Scientist: The target is a ketosteroid isomerase-like protein from Deinococcales: MNDQEILNFLRRHLESIYTRDWITYQATTAEDLALYEHFVTPHRQDGLAFHRFMIENSWATGGRSHHLSLLEPRVQWLADGQVAVISYTLMLSLASDSGIEHRSVNETRVIENREGEWQVVHVHKSPAGA

The starting nanobody, numbered sequentially along its chain, is: EVQLVESGGGLVQPGGSLRLSCAASGFTFSDYWMSWVRQAPGKGLEWIGRIKPDGDTKYNPSLQSLVTISRDNSKNTLYLQMNSLRAEDTATYYCARHLNGPLGKMYWGQGTTVTVSS

In silico complex, binder last:
């Protein structure tokens, strides 16, 4: 597993969120996920149930054209290559009635190899700059 | 500014019913998806369900036989009807406004506490 391969995994995982692809999201995410998502709640979300509701009911683009950009991604390898910490600014570009809308957030995701399966185990989000 | 104020919480006996209300102001209520969320003491947040402007609802499958979400767009009010309450339904209940679409900020009320105890 190298930087490009884990970034390709991350992109597939992220795309599953915004396309309501629960099967791919669940296959790429640990059941013991810990998640901080400041624009939703200041409290930590544990497990998949709360986040699933958001994926199924809030975050899908509703068929609008979209694009995910990972800006300035950095991969840090830990535990002899068994853990990747990836930091980036996510920019989501959406088609809208008035053109193209951009929304962005800074994210860190921790991705662990669990018995040959790579899974996101921790997500922390913070405000991106204006 | 967006304000959400929940009311109707209190002490109720097991098997009882409660109707919670959420008064909304500072935005065009009829344009937004609304949700109820709860948090039991020492537990994580749990979605109850959401309701679209047209009344379309989706519920947490584990709760859907126990709860009904409704809204009155003319009164800017969101409702949660809860029936057959159990001790495990003891929680703080929050009203929330969604921005429809990804990365949208959610706005929360301060919550109302429901205690189910004999």
């Amino acid at each position: 597993m190298n930087d490009q391969e884990i970034l390709n995994f991350l992109r597939r995982h992220l795309e599953s969120i915004y396309t309501r692809d629960w099967i791919t999201y669940q296959a790429t995410t640990a059941e013991d996920l810990a998640l901080y998502e400041h624009f939703v709640t200041p409290h930590r979300q544990d497990g998949l149930a709360f986040h699933r509701f958001m994926i199924e009911n809030s975050w899908a683009t509703g068929g609008r054209s979209h694009h995910l950009s990972l800006l300035e991604p950095r991969v840090q390898w830990l535990a002899d290559g068994q853990v990747a910490v990836i930091s980036y600014t996510l920019m989501l570009s959406l088609a809208s009635d008035s053109g193209i809308e951009h929304r962005s957030v800074n994210e860190t995701r921790v991705i662990e190899n669990r018995e040959g399966e790579w899974q996101v185990v921790h997500v922390h989000k913070s405000p991106a700059g204006a | 500014e967006v304000q959400l104020v929940e009311s109707g919480g209190g002490l109720v006996q097991p098997g009882g019913s409660l109707r919670l209300s959420c008064a909304a102001s500072g935005f065009t209520f009829s344009d937004y998806w609304m949700s109820w969320v709860r948090q039991a003491p020492g537990k994580g947040l749990e979605w109850i369900g959401r309701i679209k402007p047209d009344g379309d609802t989706k519920y947490n499958p584990s709760l859907q036989s126990l709860v009904t979400i409704s809204r009155d767009n003319s009164k800017n009010t969101l409702y949660l009807q809860m029936n057959s309450l159990r001790a495990e339904d003891t929680a703080t209940y929050y009203c929330a406004r969604h921005l429809n679409g990804p990365l949208g900020k959610m706005y929360w009320g301060q919550g109302t506490t429901v205690t189910v105890s004999s």

Colleague: All the structures and binding outcomes here are computational estimates, and none has been measured.

Scientist: What happens with Leu103 to Trp and Lys105 to Val, in the binder's CDR3 loop?

Colleague: Computed binding goes down, so the starting design remains the current lead. Leu103 rests against target Phe39, Arg103 and Val105. Tryptophan reaches further residues and hydrogen-bonds to target Tyr18, while binder position 105 only grazes Phe39 either way. The added contacts don't explain the drop.

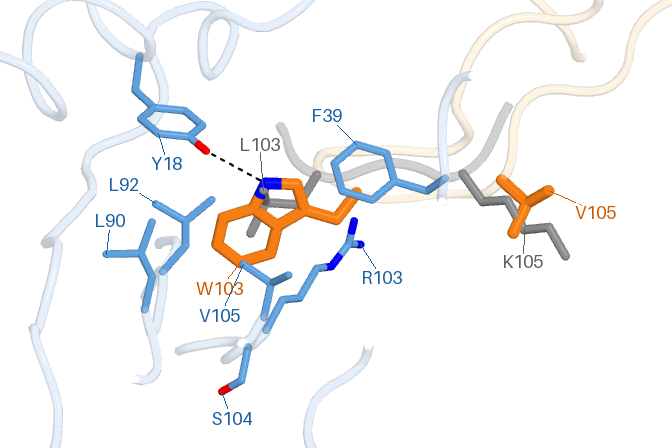
Leu103 to Trp and Lys105 to Val near target Tyr18, Phe39 and Arg103, with old side chains gray, new ones orange and target residues blue. Throughout, dashed lines are the polar contacts of just the one model drawn; the text counts only contacts that most of the models share.

Scientist: And Lys58 to Asn in CDR2, with Gly101 to Trp in CDR3?

Colleague: Predicted binding is about the same, and neither is kept. Both original residues make only faint contact. The asparagine hydrogen-bonds to target Asn57 and the tryptophan lies against target Arg64, Leu94 and Arg103, without net benefit.

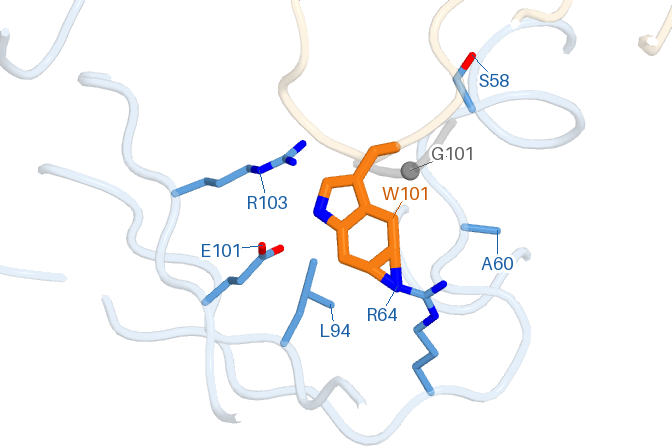
Gly101 to Trp near target Arg64, Leu94 and Arg103.

Scientist: What about Leu99 to Pro and Gly104 to Glu, both in CDR3?

Colleague: This variant is predicted to bind better and becomes the current lead. Where glycine hardly reaches the target, Glu104 forms a salt bridge with target Arg103. Leu99 has no steady contact, whereas proline brushes target Ser58 and Trp59, and binder His98 gains a hydrogen bond to the target's Asn57 backbone. Charge pairing or a stiffer loop could help, but neither substitution is isolated.

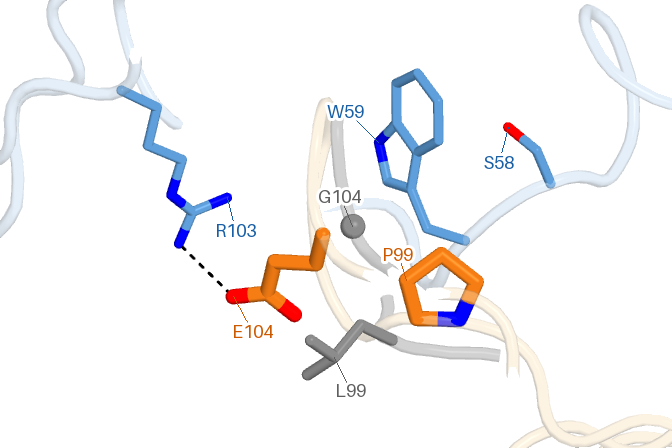
Leu99 to Pro and Gly104 to Glu near target Ser58, Trp59 and Arg103.

Scientist: How does that lead respond to Asn100 to Tyr and Pro102 to Val?

Colleague: Computed binding holds level, so the lead stays. Asn100 only skims target Trp59, while Tyr100 meets target Ala60 and forms a backbone hydrogen bond with it. Valine retains proline's hydrophobic contacts with target Tyr18, Trp59 and Leu92, but loses Leu94.

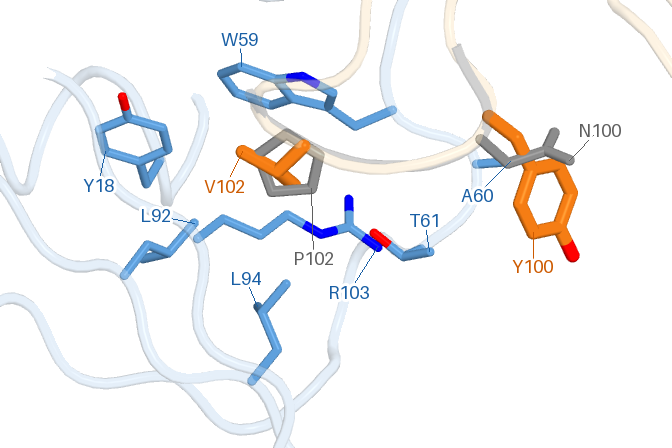
Asn100 to Tyr and Pro102 to Val near target Tyr18, Trp59, Ala60 and Leu92.

Scientist: And Pro102 to Trp with Glu104 to Gln?

Colleague: There is little predicted change, and the pair is set aside. Tryptophan also gives up target Leu94, but hydrogen-bonds to the target's Trp59 backbone. Neutral glutamine stays against target Arg103 without the salt bridge. The gain and losses may cancel.

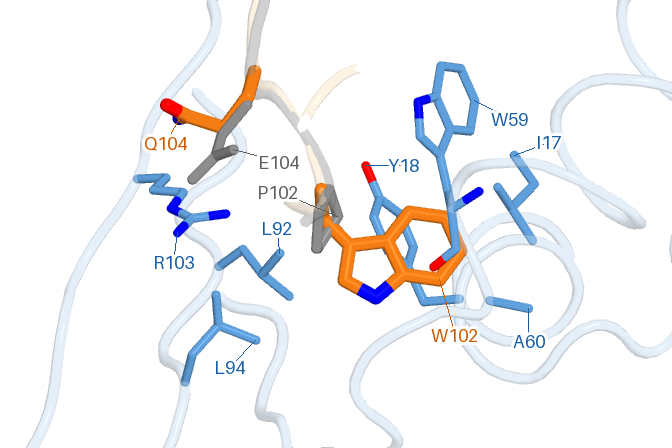
Pro102 to Trp and Glu104 to Gln near target Tyr18, Trp59 and Arg103.

Scientist: What do Lys58 to His and Pro102 to Leu do?

Colleague: They leave computed binding much as it is and aren't adopted. Histidine, like lysine, scarcely meets the target. Leucine keeps target Tyr18 and Leu92 but loses Trp59, Leu94 and the backbone hydrogen bond to Arg103. Binder Leu45 and Leu103 pick up target His43 and Tyr18 respectively, perhaps compensating.

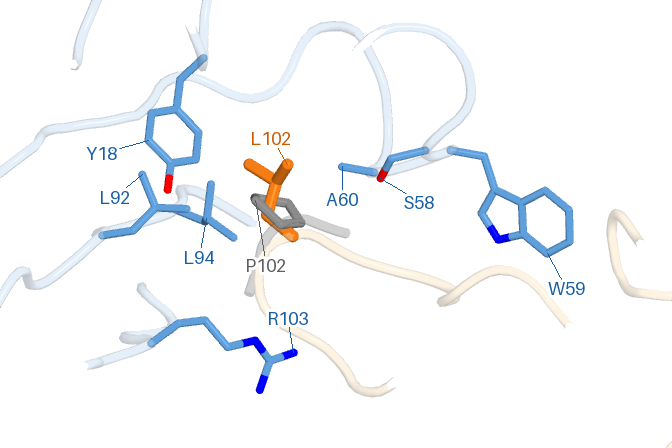
Pro102 to Leu near target Tyr18, Trp59, Leu92 and Leu94.

Scientist: How about Pro99 to Val and Pro102 to Glu?

Colleague: That variant is predicted to bind worse, so both prolines stay. Valine settles more closely on target Ser58, and glutamate gains a salt bridge with target Arg64. However, it also puts a charge beside target Tyr18, Trp59 and Leu92. Shedding water there may be costly, though lost loop rigidity could also contribute.

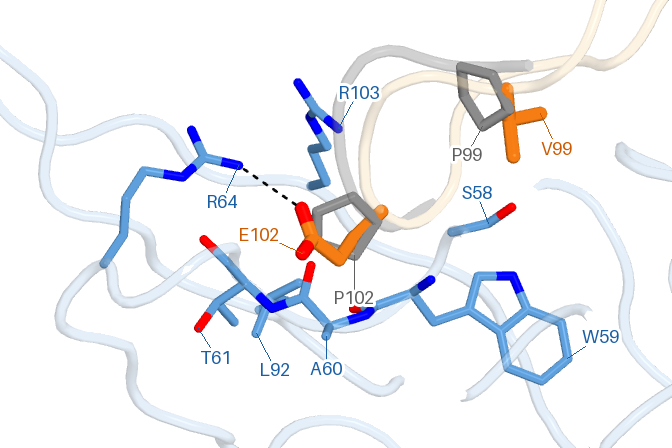
Pro99 to Val and Pro102 to Glu near target Ser58, Trp59, Arg64 and Leu92.

Scientist: What does Gly101 to Leu do?

Colleague: Computed binding is essentially unchanged, and glycine stays. Leucine turns a glancing contact into packing against target Arg64 and Arg103. Elsewhere, binder Lys58 pairs with target Glu56 and binder Asn100 hydrogen-bonds to target Thr61, but Pro102 loses its backbone bond to target Arg103.

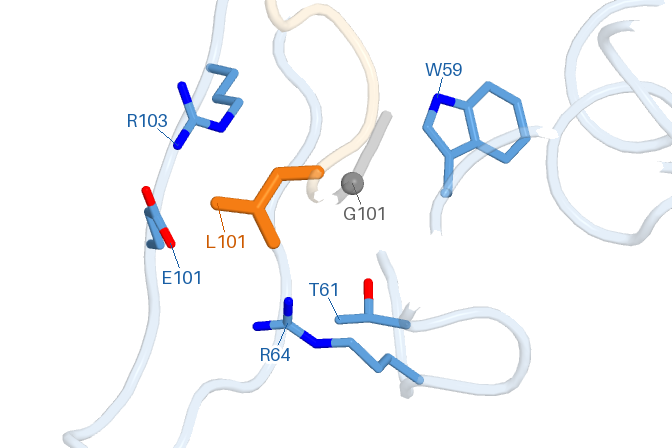
Gly101 to Leu near target Thr61, Arg64 and Arg103.

Scientist: And Arg50 to Gly with Lys58 to Arg, in CDR2?

Colleague: Computed binding goes down, and the lead stands. Arg50 lies against target Phe53 and Asn57 and hydrogen-bonds to the latter, whereas glycine merely grazes Phe53. The new Arg58 reaches Phe53 and forms a salt bridge with target Glu56, but binder Leu45 and Met106 lose target Phe50 and Met54 respectively. Removing Arg50 is a plausible cause, though the pair can't establish that.

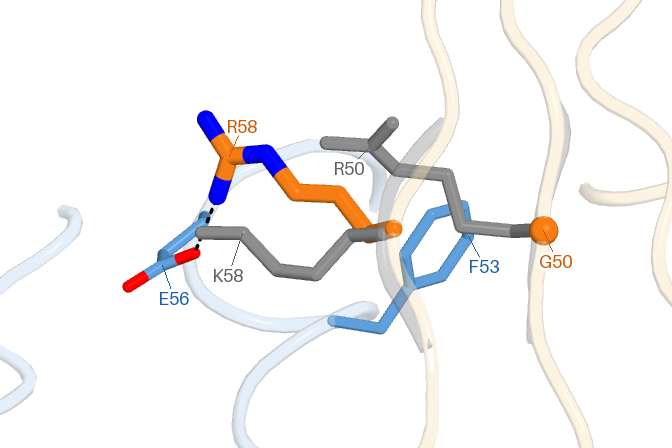
Arg50 to Gly and Lys58 to Arg near target Phe53 and Glu56, with the old binder laid onto the new pose.

Scientist: What about Gly101 to Tyr and Glu104 to Gly?

Colleague: The prediction is about even, so neither carries forward. Tyrosine gains packing against target Arg103, while position 104 gives up its packing and salt bridge there. That bridge appears dispensable, at least in this combination.

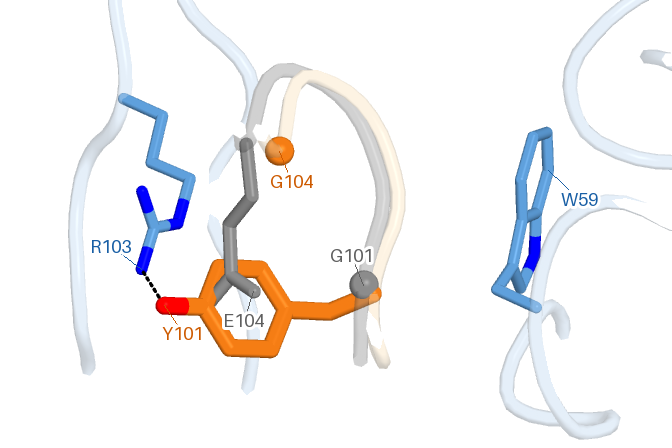
Gly101 to Tyr and Glu104 to Gly near target Trp59 and Arg103.

Scientist: How does Trp33 to Leu, in CDR1, fare?

Colleague: Computed binding goes up, making this the current lead. Tryptophan presses against target Asn57, Trp59 and Ala60, while leucine only brushes Asn57. Binder Ser35 now meets target Phe53, Lys58 pairs with target Glu56, and His98 switches its hydrogen bond from target Asn57 to Ser58. The smaller side chain may let its neighbours fit this helical surface better.

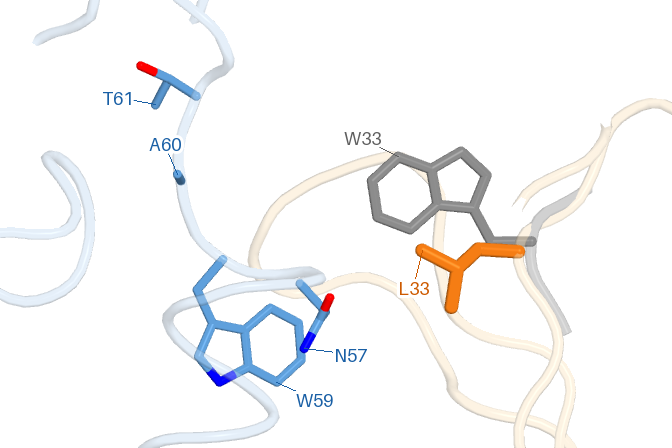
Trp33 to Leu near target Asn57, Trp59 and Ala60.

Scientist: And Gly101 to Ser with Leu103 to Ile?

Colleague: The variant is predicted to bind far worse and is dropped. Serine, like glycine, makes only light contact. Isoleucine loses leucine's contacts with target Phe39, Leu92 and Val105, lying against Glu101 and Arg103, and binder Glu104 loses its salt bridge. Branching nearer the backbone may fit this hydrophobic patch poorly, although serine could also alter the loop.

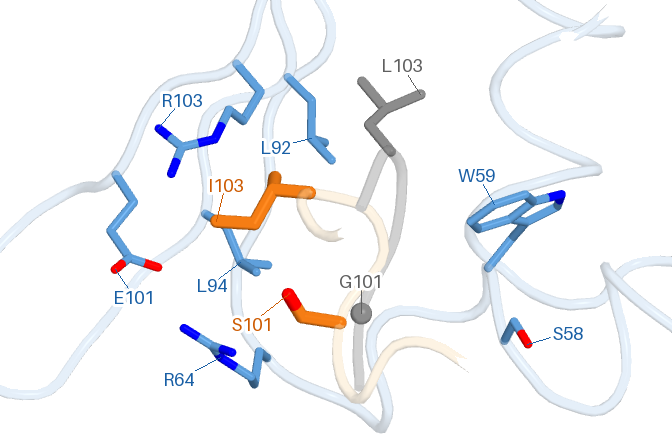
Gly101 to Ser and Leu103 to Ile near target Leu92, Glu101 and Arg103.

Scientist: What happens with Arg50 to Lys?

Colleague: Computed binding goes down, so arginine stays. Lysine touches target Asn57 but loses arginine's hydrogen bond to it and its packing against Phe53. Binder Lys58 also loses its bridge to target Glu56. Positive charge alone seems insufficient, suggesting that arginine's flat, hydrogen-bonding tip matters.

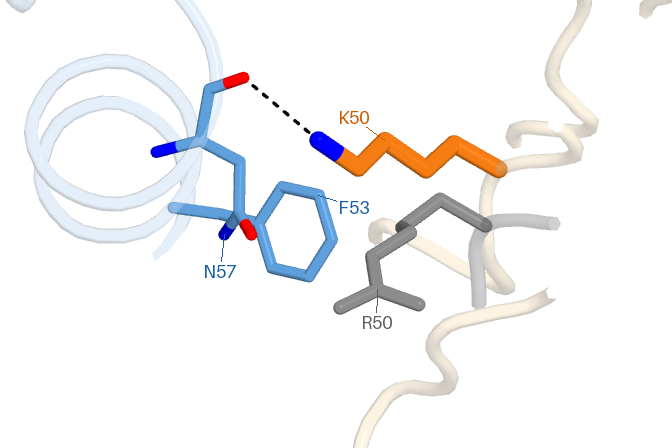
Arg50 to Lys near target Phe53 and Asn57.

Scientist: And Lys105 to Thr?

Colleague: Predicted binding hardly moves, and lysine is retained. Either residue only skims target Phe39, so this side chain probably contributes little.

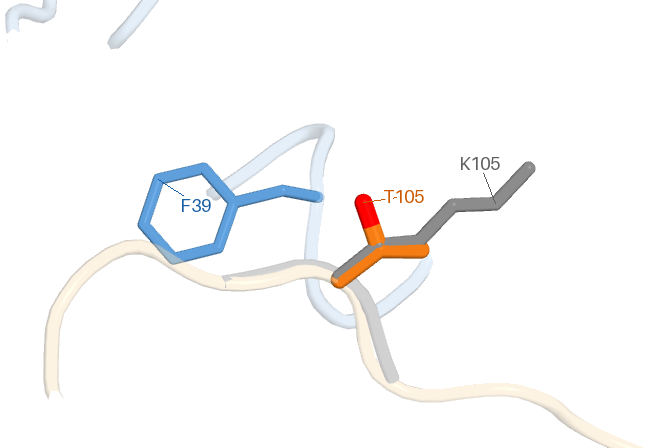
Lys105 to Thr near target Phe39.

Scientist: What about Gly101 to Leu together with Glu104 to Arg?

Colleague: This pair is predicted to bind better and gives the new current lead. Arg104 trades glutamate's salt bridge with target Arg103 for one with target Glu101, still resting against Arg103 despite their like charges. Leucine makes only light contacts, and binder Pro102 loses its backbone hydrogen bond. Leucine alone is neutral in an earlier lead, which hints at arginine or the combination, without settling it.

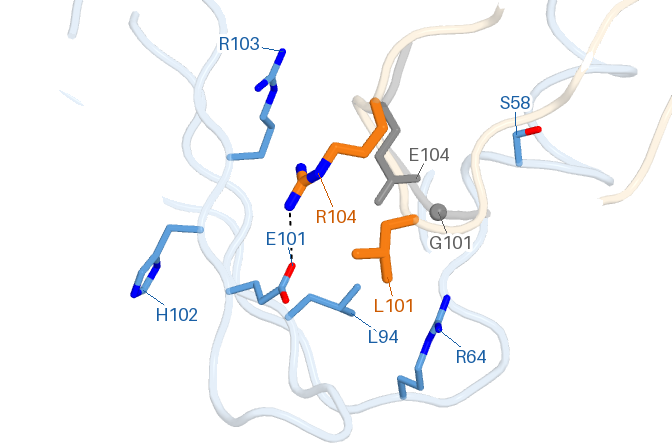
Gly101 to Leu and Glu104 to Arg near target Leu94, Glu101 and Arg103.

Scientist: And Leu101 to Tyr?

Colleague: Computed binding stays about level, so leucine remains. Both residues lightly touch target Ser58, Trp59, Arg64, Leu94 and Glu101. The ring adds no firm contact, and binder Pro102 loses its packing against target Leu94.

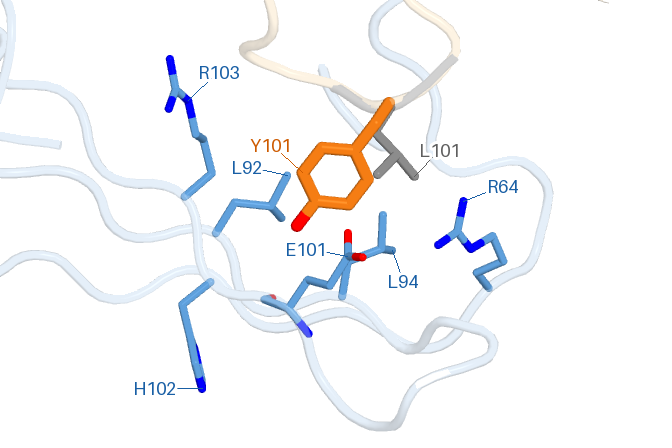
Leu101 to Tyr near target Arg64, Leu94 and Glu101.

Scientist: Which design comes out best overall?

Colleague: The one carrying Trp33 to Leu, Leu99 to Pro, Gly101 to Leu and Gly104 to Arg, the last by way of glutamate. It is predicted to bind far better than the start, with a confidently modelled interface: EVQLVESGGGLVQPGGSLRLSCAASGFTFSDYLMSWVRQAPGKGLEWIGRIKPDGDTKYNPSLQSLVTISRDNSKNTLYLQMNSLRAEDTATYYCARHPNLPLRKMYWGQGTTVTVSS

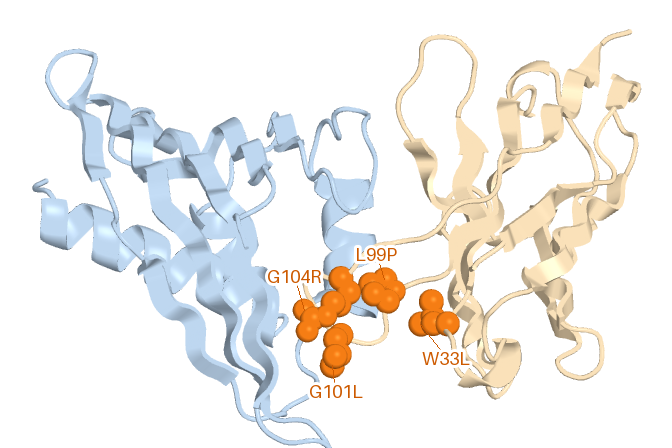
The whole final complex, with the target pale blue, the binder pale orange and side chains that differ from the start as orange spheres.

Scientist: So what does this target want from a binder?

Colleague: The predictions favor hydrophobic contact in two areas. Binder framework residues Val37, Leu45, Trp47 and Trp108 gather around target Phe50, though no variant tests them. In CDR3, Pro102 and Leu103 cover target Tyr18, Phe39, Trp59, Leu92, Leu94 and Val105, while Met106 forms a backbone hydrogen bond with target Phe39. Leucine is favored at binder position 103, where variants with tryptophan or isoleucine fare worse. Position 102 appears to accept several nonpolar residues, with glutamate best avoided. Both lessons come from paired substitutions.

Around these areas, the predictions favor keeping binder Arg50 against target Phe53 and Asn57, where even lysine falls short, and using leucine rather than bulky tryptophan at position 33. The best design also pairs binder Lys58 with target Glu56, His98 with target Ser58 and Arg104 with target Glu101, and sets Pro99 against target Ser58 and Trp59. Binder position 101 tolerates several large side chains, but extra contacts there or elsewhere don't reliably raise computed binding.